Designing an antibody against a ribosomal L7Ae family protein

The target is a ribosomal L7Ae/L30e/S12e/Gadd45 family protein from Bacillota, or possibly one domain of it.

Target sequence: MNDSLLPSIGLARKAGKLILGFDAVSTACKNGTAALVLLSEDLSPKSRKEIVRIAQQYEIRWFDAPFQMGDIDRLLHKRAGILAVSDEGFVRMFLKHLPAHEKEDQTI

Starting antibody Fv, with heavy and light chains each numbered sequentially: VH: QVQLQESGPGLVKPSETLSLTCSISGVSIRRLYSSWIRQSPGKGLEWIGYINGLGTTNYNPSLKSRLTISVDTSKNQFSLKITSVTAADTAVYYCASGKRSNIDAYEYWGQGTPVTVSS VL: EIVLTQSPATLSVSPGGRASLSCRASQSVRDILSWYQQKPGQAPRLVIYGASSRATDISPRFSGSRSGTDFNLTISRMQSGDFAVYFCQQGLDLPLTFGQGTKLEIK

In silico complex, binder last:
Amino acid sequence: MNDSLLPSIGLARKAGKLILGFDAVSTACKNGTAALVLLSEDLSPKSRKEIVRIAQQYEIRWFDAPFQMGDIDRLLHKRAGILAVSDEGFVRMFLKHLPAHEKEDQTI
Amino acid sequence: QVQLQESGPGLVKPSETLSLTCSISGVSIRRLYSSWIRQSPGKGLEWIGYINGLGTTNYNPSLKSRLTISVDTSKNQFSLKITSVTAADTAVYYCASGKRSNIDAYEYWGQGTPVTVSS
Amino acid sequence: EIVLTQSPATLSVSPGGRASLSCRASQSVRDILSWYQQKPGQAPRLVIYGASSRATDISPRFSGSRSGTDFNLTISRMQSGDFAVYFCQQGLDLPLTFGQGTKLEIK
Repeated sequence: MNDSLLPSIGLARKAGKLILGFDAVSTACKNGTAALVLLSEDLSPKSRKEIVRIAQQYEIRWFDAPFQMGDIDRLLHKRAGILAVSDEGFVRMFLKHLPAHEKEDQTI
Repeated sequence: QVQLQESGPGLVKPSETLSLTCSISGVSIRRLYSSWIRQSPGKGLEWIGYINGLGTTNYNPSLKSRLTISVDTSKNQFSLKITSVTAADTAVYYCASGKRSNIDAYEYWGQGTPVTVSS
Repeated sequence: EIVLTQSPATLSVSPGGRASLSCRASQSVRDILSWYQQKPGQAPRLVIYGASSRATDISPRFSGSRSGTDFNLTISRMQSGDFAVYFCQQGLDLPLTFGQGTKLEIK
């Protein structure tokens, strides 16, 4: 668990910039609202494959991130394994706490 | 073919307001992270601030008190206003945008528009 | 604010030669560093992003690398179109900042 990542997710929620769940995040990718997608470690391979396909199709950056769906449930009182932010300030905040990502896996 | 183009007056009097517009074609501004960047011999390249298609802004603290960046998604445009200009604001002004997938870099640039503040 | 220090200020290279340009960040910017090429009278053009990824339509003669807070841009087999000013830029912390530039000129 990344101690700095979960507080940053909480701040994004308070600011009204956090999007939760497969359907909402998928819509946000398609309409350009999403700036970054985060995927929990315990997300099913099927759900992960599908959301990554959508993020890649609409050229939205995404990361596998060091949190569990249970962490989100405790933090936000909503269980979710797929998150997005709609604000580039929070993207930068998250990038400080995320591992490096292979650029080729983020192909546009 | 994504294209950005700055427009606005090239000469501004001291204490007045610098006002520029960037027109974007070839992609919706909603999919972009858009910024104003200026360049002068004394300060090199200086990031002024950004705006996204939802209207969220972030400004360089050095200019924040004098600065407004706005977006008009229906016209696919974003704008810059700097109030109370001085000779230090003389520069070439660029609009620049990147895909939201790569907010740490600017893939698209306007050609630049020189602005002189003449005392 | 993160300061990017480029060296050398000017680098002279013969056509066909190899150039290596340095950018040092005052604190960690992770891999969130880009390189731009600027020719006289033109806007900067993105060359490298993410420390080492080439931008669209950039020749494989250009490569970027990182060691901690030290970043390098290498240009092999210099061609006439490669002589320009090069800037690094960090995208991790606001305000976003640029290095002061390295002028790459014909020896």

Nothing here is measured in the laboratory; all structures and binding effects are computational predictions.

1. How does heavy N102W, in CDR-H3, alter the way the starting antibody recognises the target? Prediction: recognition improves greatly. N102 has no stable contact, whereas W102 lies against target R61 and the C-terminal Q106, T107 and I108. Heavy S101 and light Y49 also gain hydrogen bonds to the target backbone, although heavy Y50 lets go of target E88 and G89. The broad indole ring probably buries surface that asparagine cannot cover. This candidate becomes the current lead.

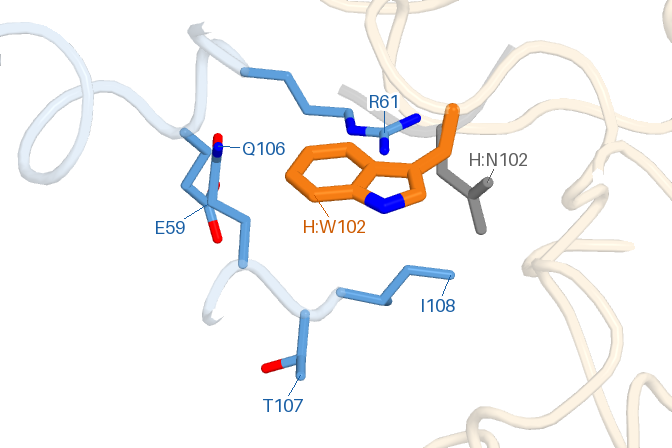
Heavy N102W near target R61 and Q106 to I108, with the old side chain gray, the new one orange and target residues blue. Throughout, dashed lines are the polar contacts of just the one model drawn; only those that persist from model to model count as bonds in the text.

2. What does heavy S101G, in CDR-H3, do to the interaction? Prediction: it tightens the interaction. S101 touches target R61 and hydrogen-bonds to the backbone of A35 and R61. G101 uses its own backbone to bond with target R61 and E88, and neighbouring heavy R100 settles against E88. Removing the side chain may let the loop sit closer. The mutation joins N102W in the current lead.

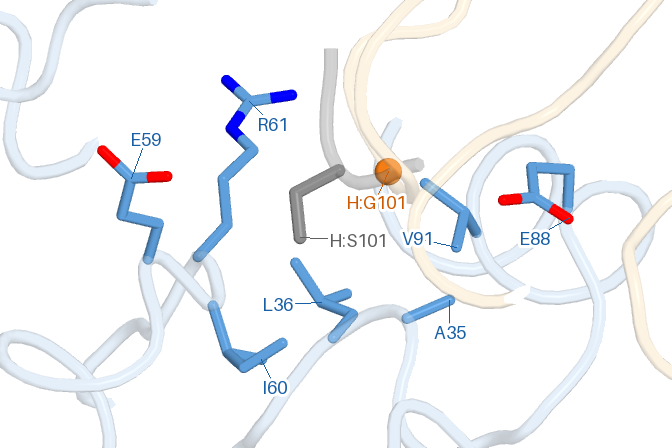
Heavy S101G beside target A35, R61 and E88.

3. Were the binder to carry heavy G101N, how would it fare against the current lead? Prediction: likely far worse. Asparagine keeps the backbone bond to target R61 and leans on I60 and R61, but the bond to E88 disappears. Heavy R100 also loses its packing against target E88, and heavy I103 against L95. A side chain here seems to crowd the loop, so glycine stays.

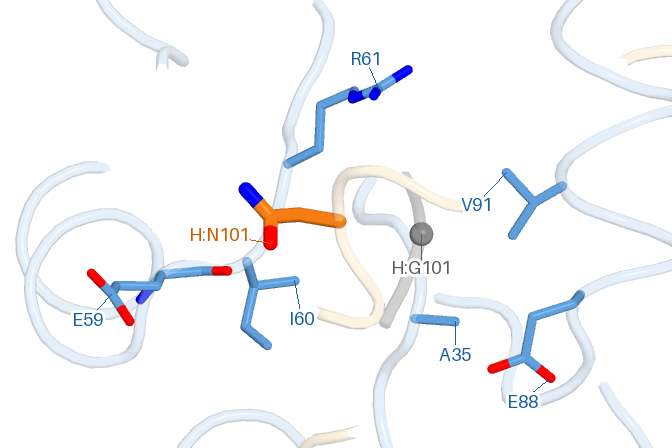
Heavy G101N among target I60, R61 and E88.

4. How does light T56I, in CDR-L2, compare with the current lead? Prediction: it probably matches it. Threonine and isoleucine both only graze target I108, so the added hydrophobic surface has little to bury. Elsewhere, heavy K99 trades its salt bridge with target E59 for simple packing. The mutation is not kept.

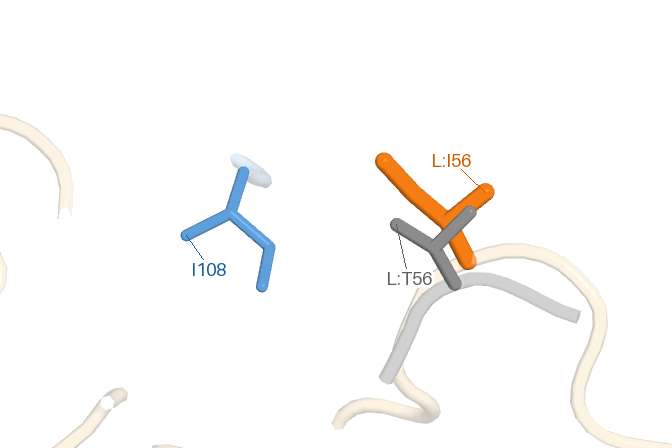
Light T56I near target I108.

5. How does binding shift, if at all, with light R30Q in CDR-L1? Prediction: it doesn't shift appreciably. Arginine hydrogen-bonds to the backbone of target L95, K96 and L98 and rests against K96, while the shorter, neutral glutamine just brushes L95 and K96. The contacts do not explain why this loss costs so little. The current lead keeps R30.

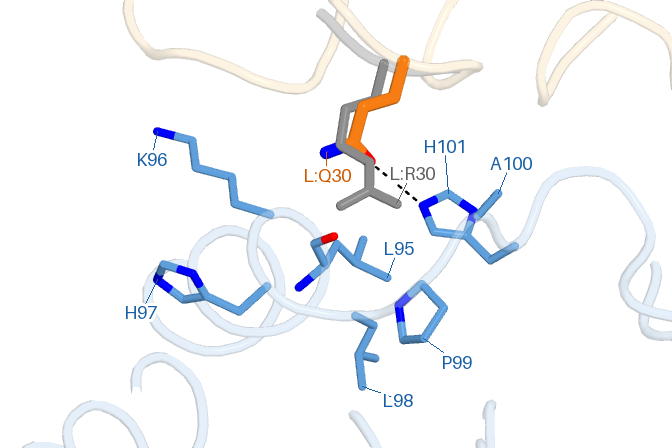
Light R30Q beside target L95, K96 and L98.

6. How does heavy K99Y, in CDR-H3, alter recognition? Prediction: recognition is essentially unchanged. Lysine's salt bridge with target E59 gives way to a ring resting on the same residue. Heavy G101 gains a backbone bond with target A35, while heavy T56 loses its bond to K17. These exchanges may cancel, and the charge pair appears dispensable. K99 remains.

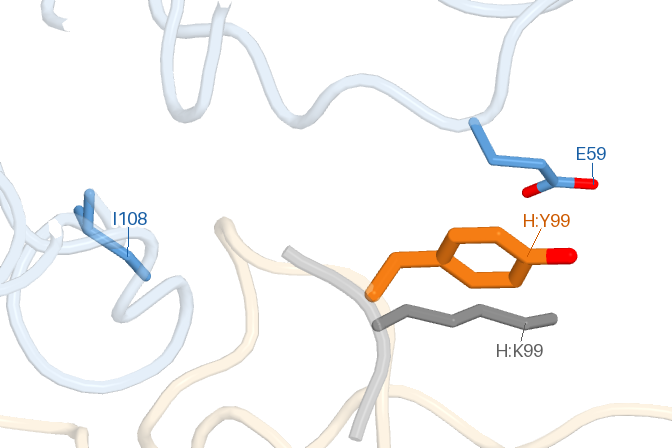
Heavy K99Y next to target E59.

7. What does light T56N do to the interaction? Prediction: nothing notable; the interaction holds. Asparagine skims target I108 just as threonine does. With polar and hydrophobic replacements faring alike, this position seems too peripheral to matter, and the current lead stands.

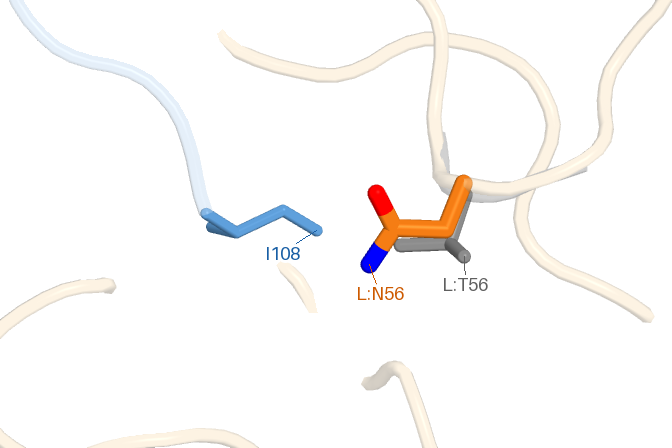
Light T56N near target I108.

8. How would a candidate carrying light L92I, in CDR-L3, fare? Prediction: likely on par with the current lead. Both isomers sit against target K96, whose long aliphatic stem can suit a hydrophobic neighbour. Moving the branch point changes no contacts, and L92 is retained.

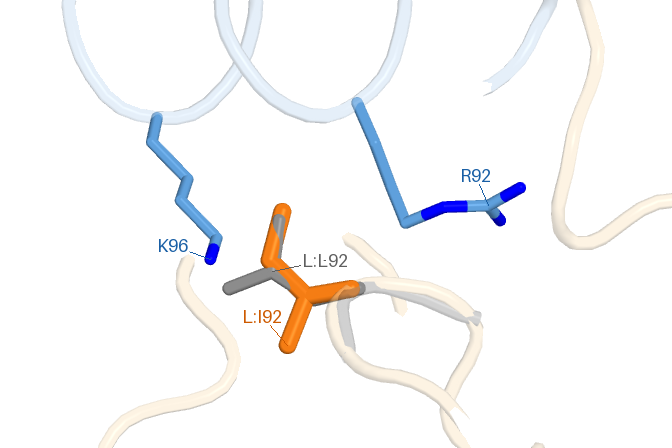
Light L92I beside target R92 and K96.

9. How does heavy Y50V, in CDR-H2, measure up to the current lead? Prediction: it probably performs about the same. In the current lead, Y50 touches target E88 and hydrogen-bonds to the backbone of G89. The small valine makes no lasting contact, which suggests that the tyrosine's contacts contribute little in this setting. The mutation is not carried forward.

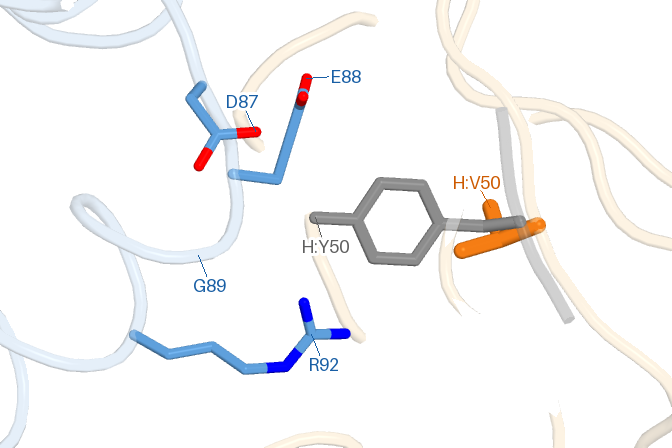
Heavy Y50V near target E88, G89 and R92.

10. Does binding shift with heavy L54Y, in CDR-H2? Prediction: it stays about level. Tyrosine preserves leucine's contact with target T33 and adds a hydrogen bond to the backbone of G32. However, heavy G101 loses its bond to target E88, heavy T56 its bond to K17, and heavy W102 its contact with T107. Gains and losses plausibly offset each other, and L54 stays.

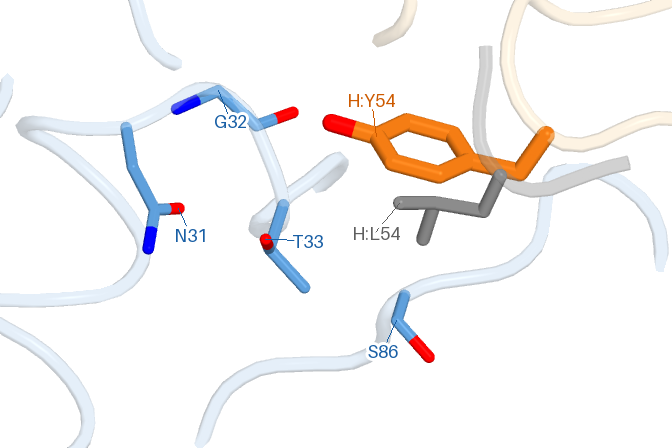
Heavy L54Y beside target G32 and T33.

11. How does heavy W102L alter recognition of the target? Prediction: recognition worsens. Tryptophan spans target R61, Q106, T107 and I108, but leucine reaches only I108. Heavy G101 also loses its backbone bond to R61. Taken with the original asparagine, this suggests that the site rewards a broad ring and that hydrophobicity alone is insufficient. The current lead keeps W102.

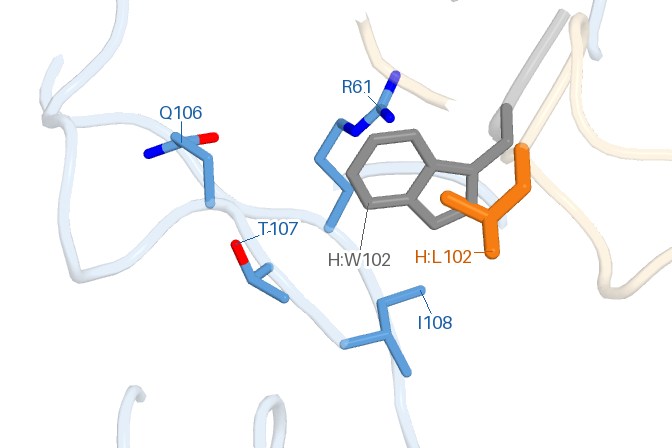
Heavy W102L with target R61 and Q106 to I108.

12. What does heavy Y50D do to the interaction? Prediction: the interaction holds much as it is. Aspartate gives up the tyrosine's contacts with target E88 and G89 and only fringes R92, forming no salt bridge despite the opposite charge. As with valine, shortening this side chain appears tolerable but brings no benefit. Y50 remains.

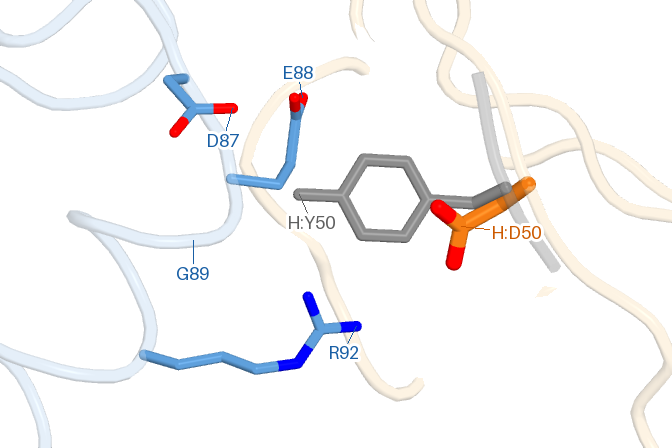
Heavy Y50D near target E88, G89 and R92.

13. Were the binder to carry heavy G101Y, how would it fare? Prediction: likely far worse than the current lead. Tyrosine meets target E59, I60, R61 and Q106 and hydrogen-bonds to the backbone of Q106 and T107. Yet glycine's backbone bonds to R61 and E88 vanish, heavy R100 no longer nestles against E88, and heavy Y33 loses its bond to R92. The ring probably wins its new contacts by displacing the loop from a better fit. Glycine, preferred over serine, asparagine and tyrosine, stays.

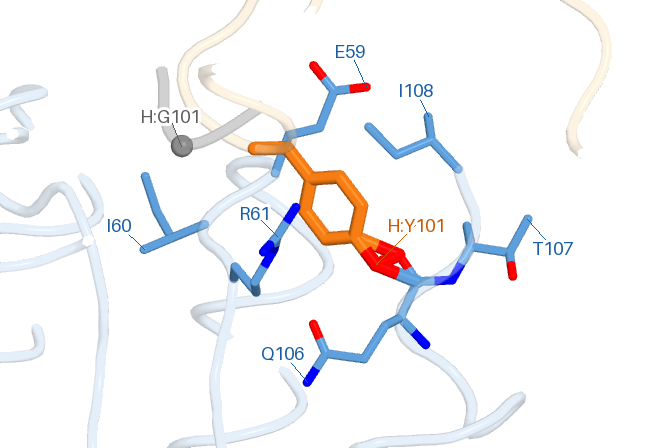
Heavy G101Y with target E59 to R61 and Q106 to I108, the old binder laid onto the new pose.

14. How does heavy Y33L, in CDR-H1, compare with the current lead? Prediction: it probably outperforms it. Y33 lies against target E88 and hydrogen-bonds to R92; leucine keeps only the E88 contact. Heavy Y50 now bonds to and rests against R92, and heavy N52 closes in on E88, although heavy L54 and T56 lose their contacts with target T33 and K17. The smaller side chain may give its neighbours room to fit this helix better. This candidate becomes the current lead.

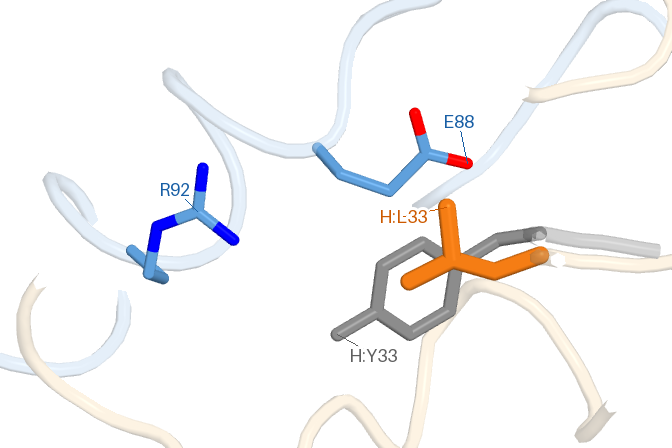
Heavy Y33L beside target E88 and R92.

15. How does binding shift, if at all, with heavy R30S in CDR-H1? Prediction: there is no real shift. Arginine's hydrogen bond to the backbone of target N31 is lost, and serine makes only glancing contact with G32. Light Y49 picks up a contact with target T107. The lost bond may be too exposed to be worth much. The mutation is not kept.

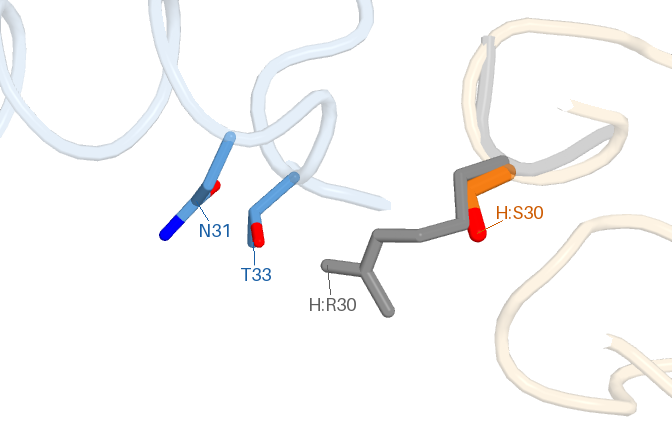
Heavy R30S near target N31 and T33.

The best design overall is candidate 14, which carries heavy Y33L, S101G and N102W and is predicted to bind far better than the starting antibody.

Final sequence: VH: QVQLQESGPGLVKPSETLSLTCSISGVSIRRLLSSWIRQSPGKGLEWIGYINGLGTTNYNPSLKSRLTISVDTSKNQFSLKITSVTAADTAVYYCASGKRGWIDAYEYWGQGTPVTVSS VL: EIVLTQSPATLSVSPGGRASLSCRASQSVRDILSWYQQKPGQAPRLVIYGASSRATDISPRFSGSRSGTDFNLTISRMQSGDFAVYFCQQGLDLPLTFGQGTKLEIK

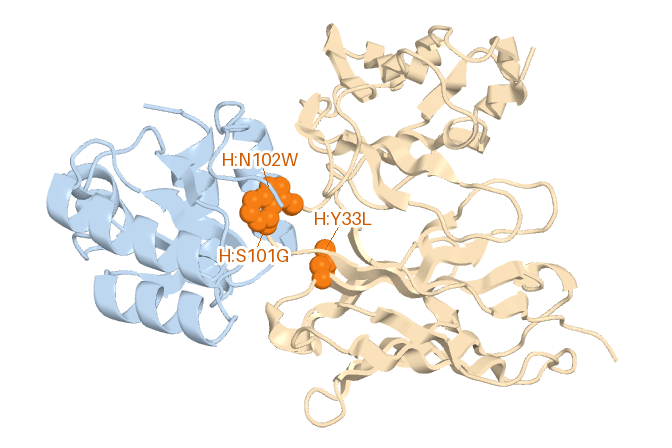
The whole final complex, with the target pale blue, the binder pale orange and the side chains that differ from the start as orange spheres.

The predictions favor an interface built around CDR-H3. Heavy 102 is best served by a broad aromatic side chain, tryptophan among those tried, covering target R61 and Q106 to I108. Heavy 101 favors glycine, which lets the backbone approach R61. At heavy 33, leucine is preferred to tyrosine against target E88, with heavy Y50 taking over the bond to R92. Since the replacements at heavy 50 all precede Y33L, its tolerance may not carry over.

Other modelled contacts are never tested by mutation, so keeping them is a cautious choice. Heavy R100 forms a salt bridge with target E88 and bonds to the backbone of G32, T33 and S86, and heavy R31 bonds to the backbone of C29 and K30. Hydrophobic heavy I103 covers target V91, R92 and L95, light D93 pairs with K96, and light Y49 meets I108.

The predictions give little reason to pursue the substitutions tried at heavy 30, 54 and 99 or light 30, 56 and 92. They favor avoiding a side chain at heavy 101, a smaller residue at heavy 102, and added contacts that come at the expense of the close fit of CDR-H3 against target R61 and E88.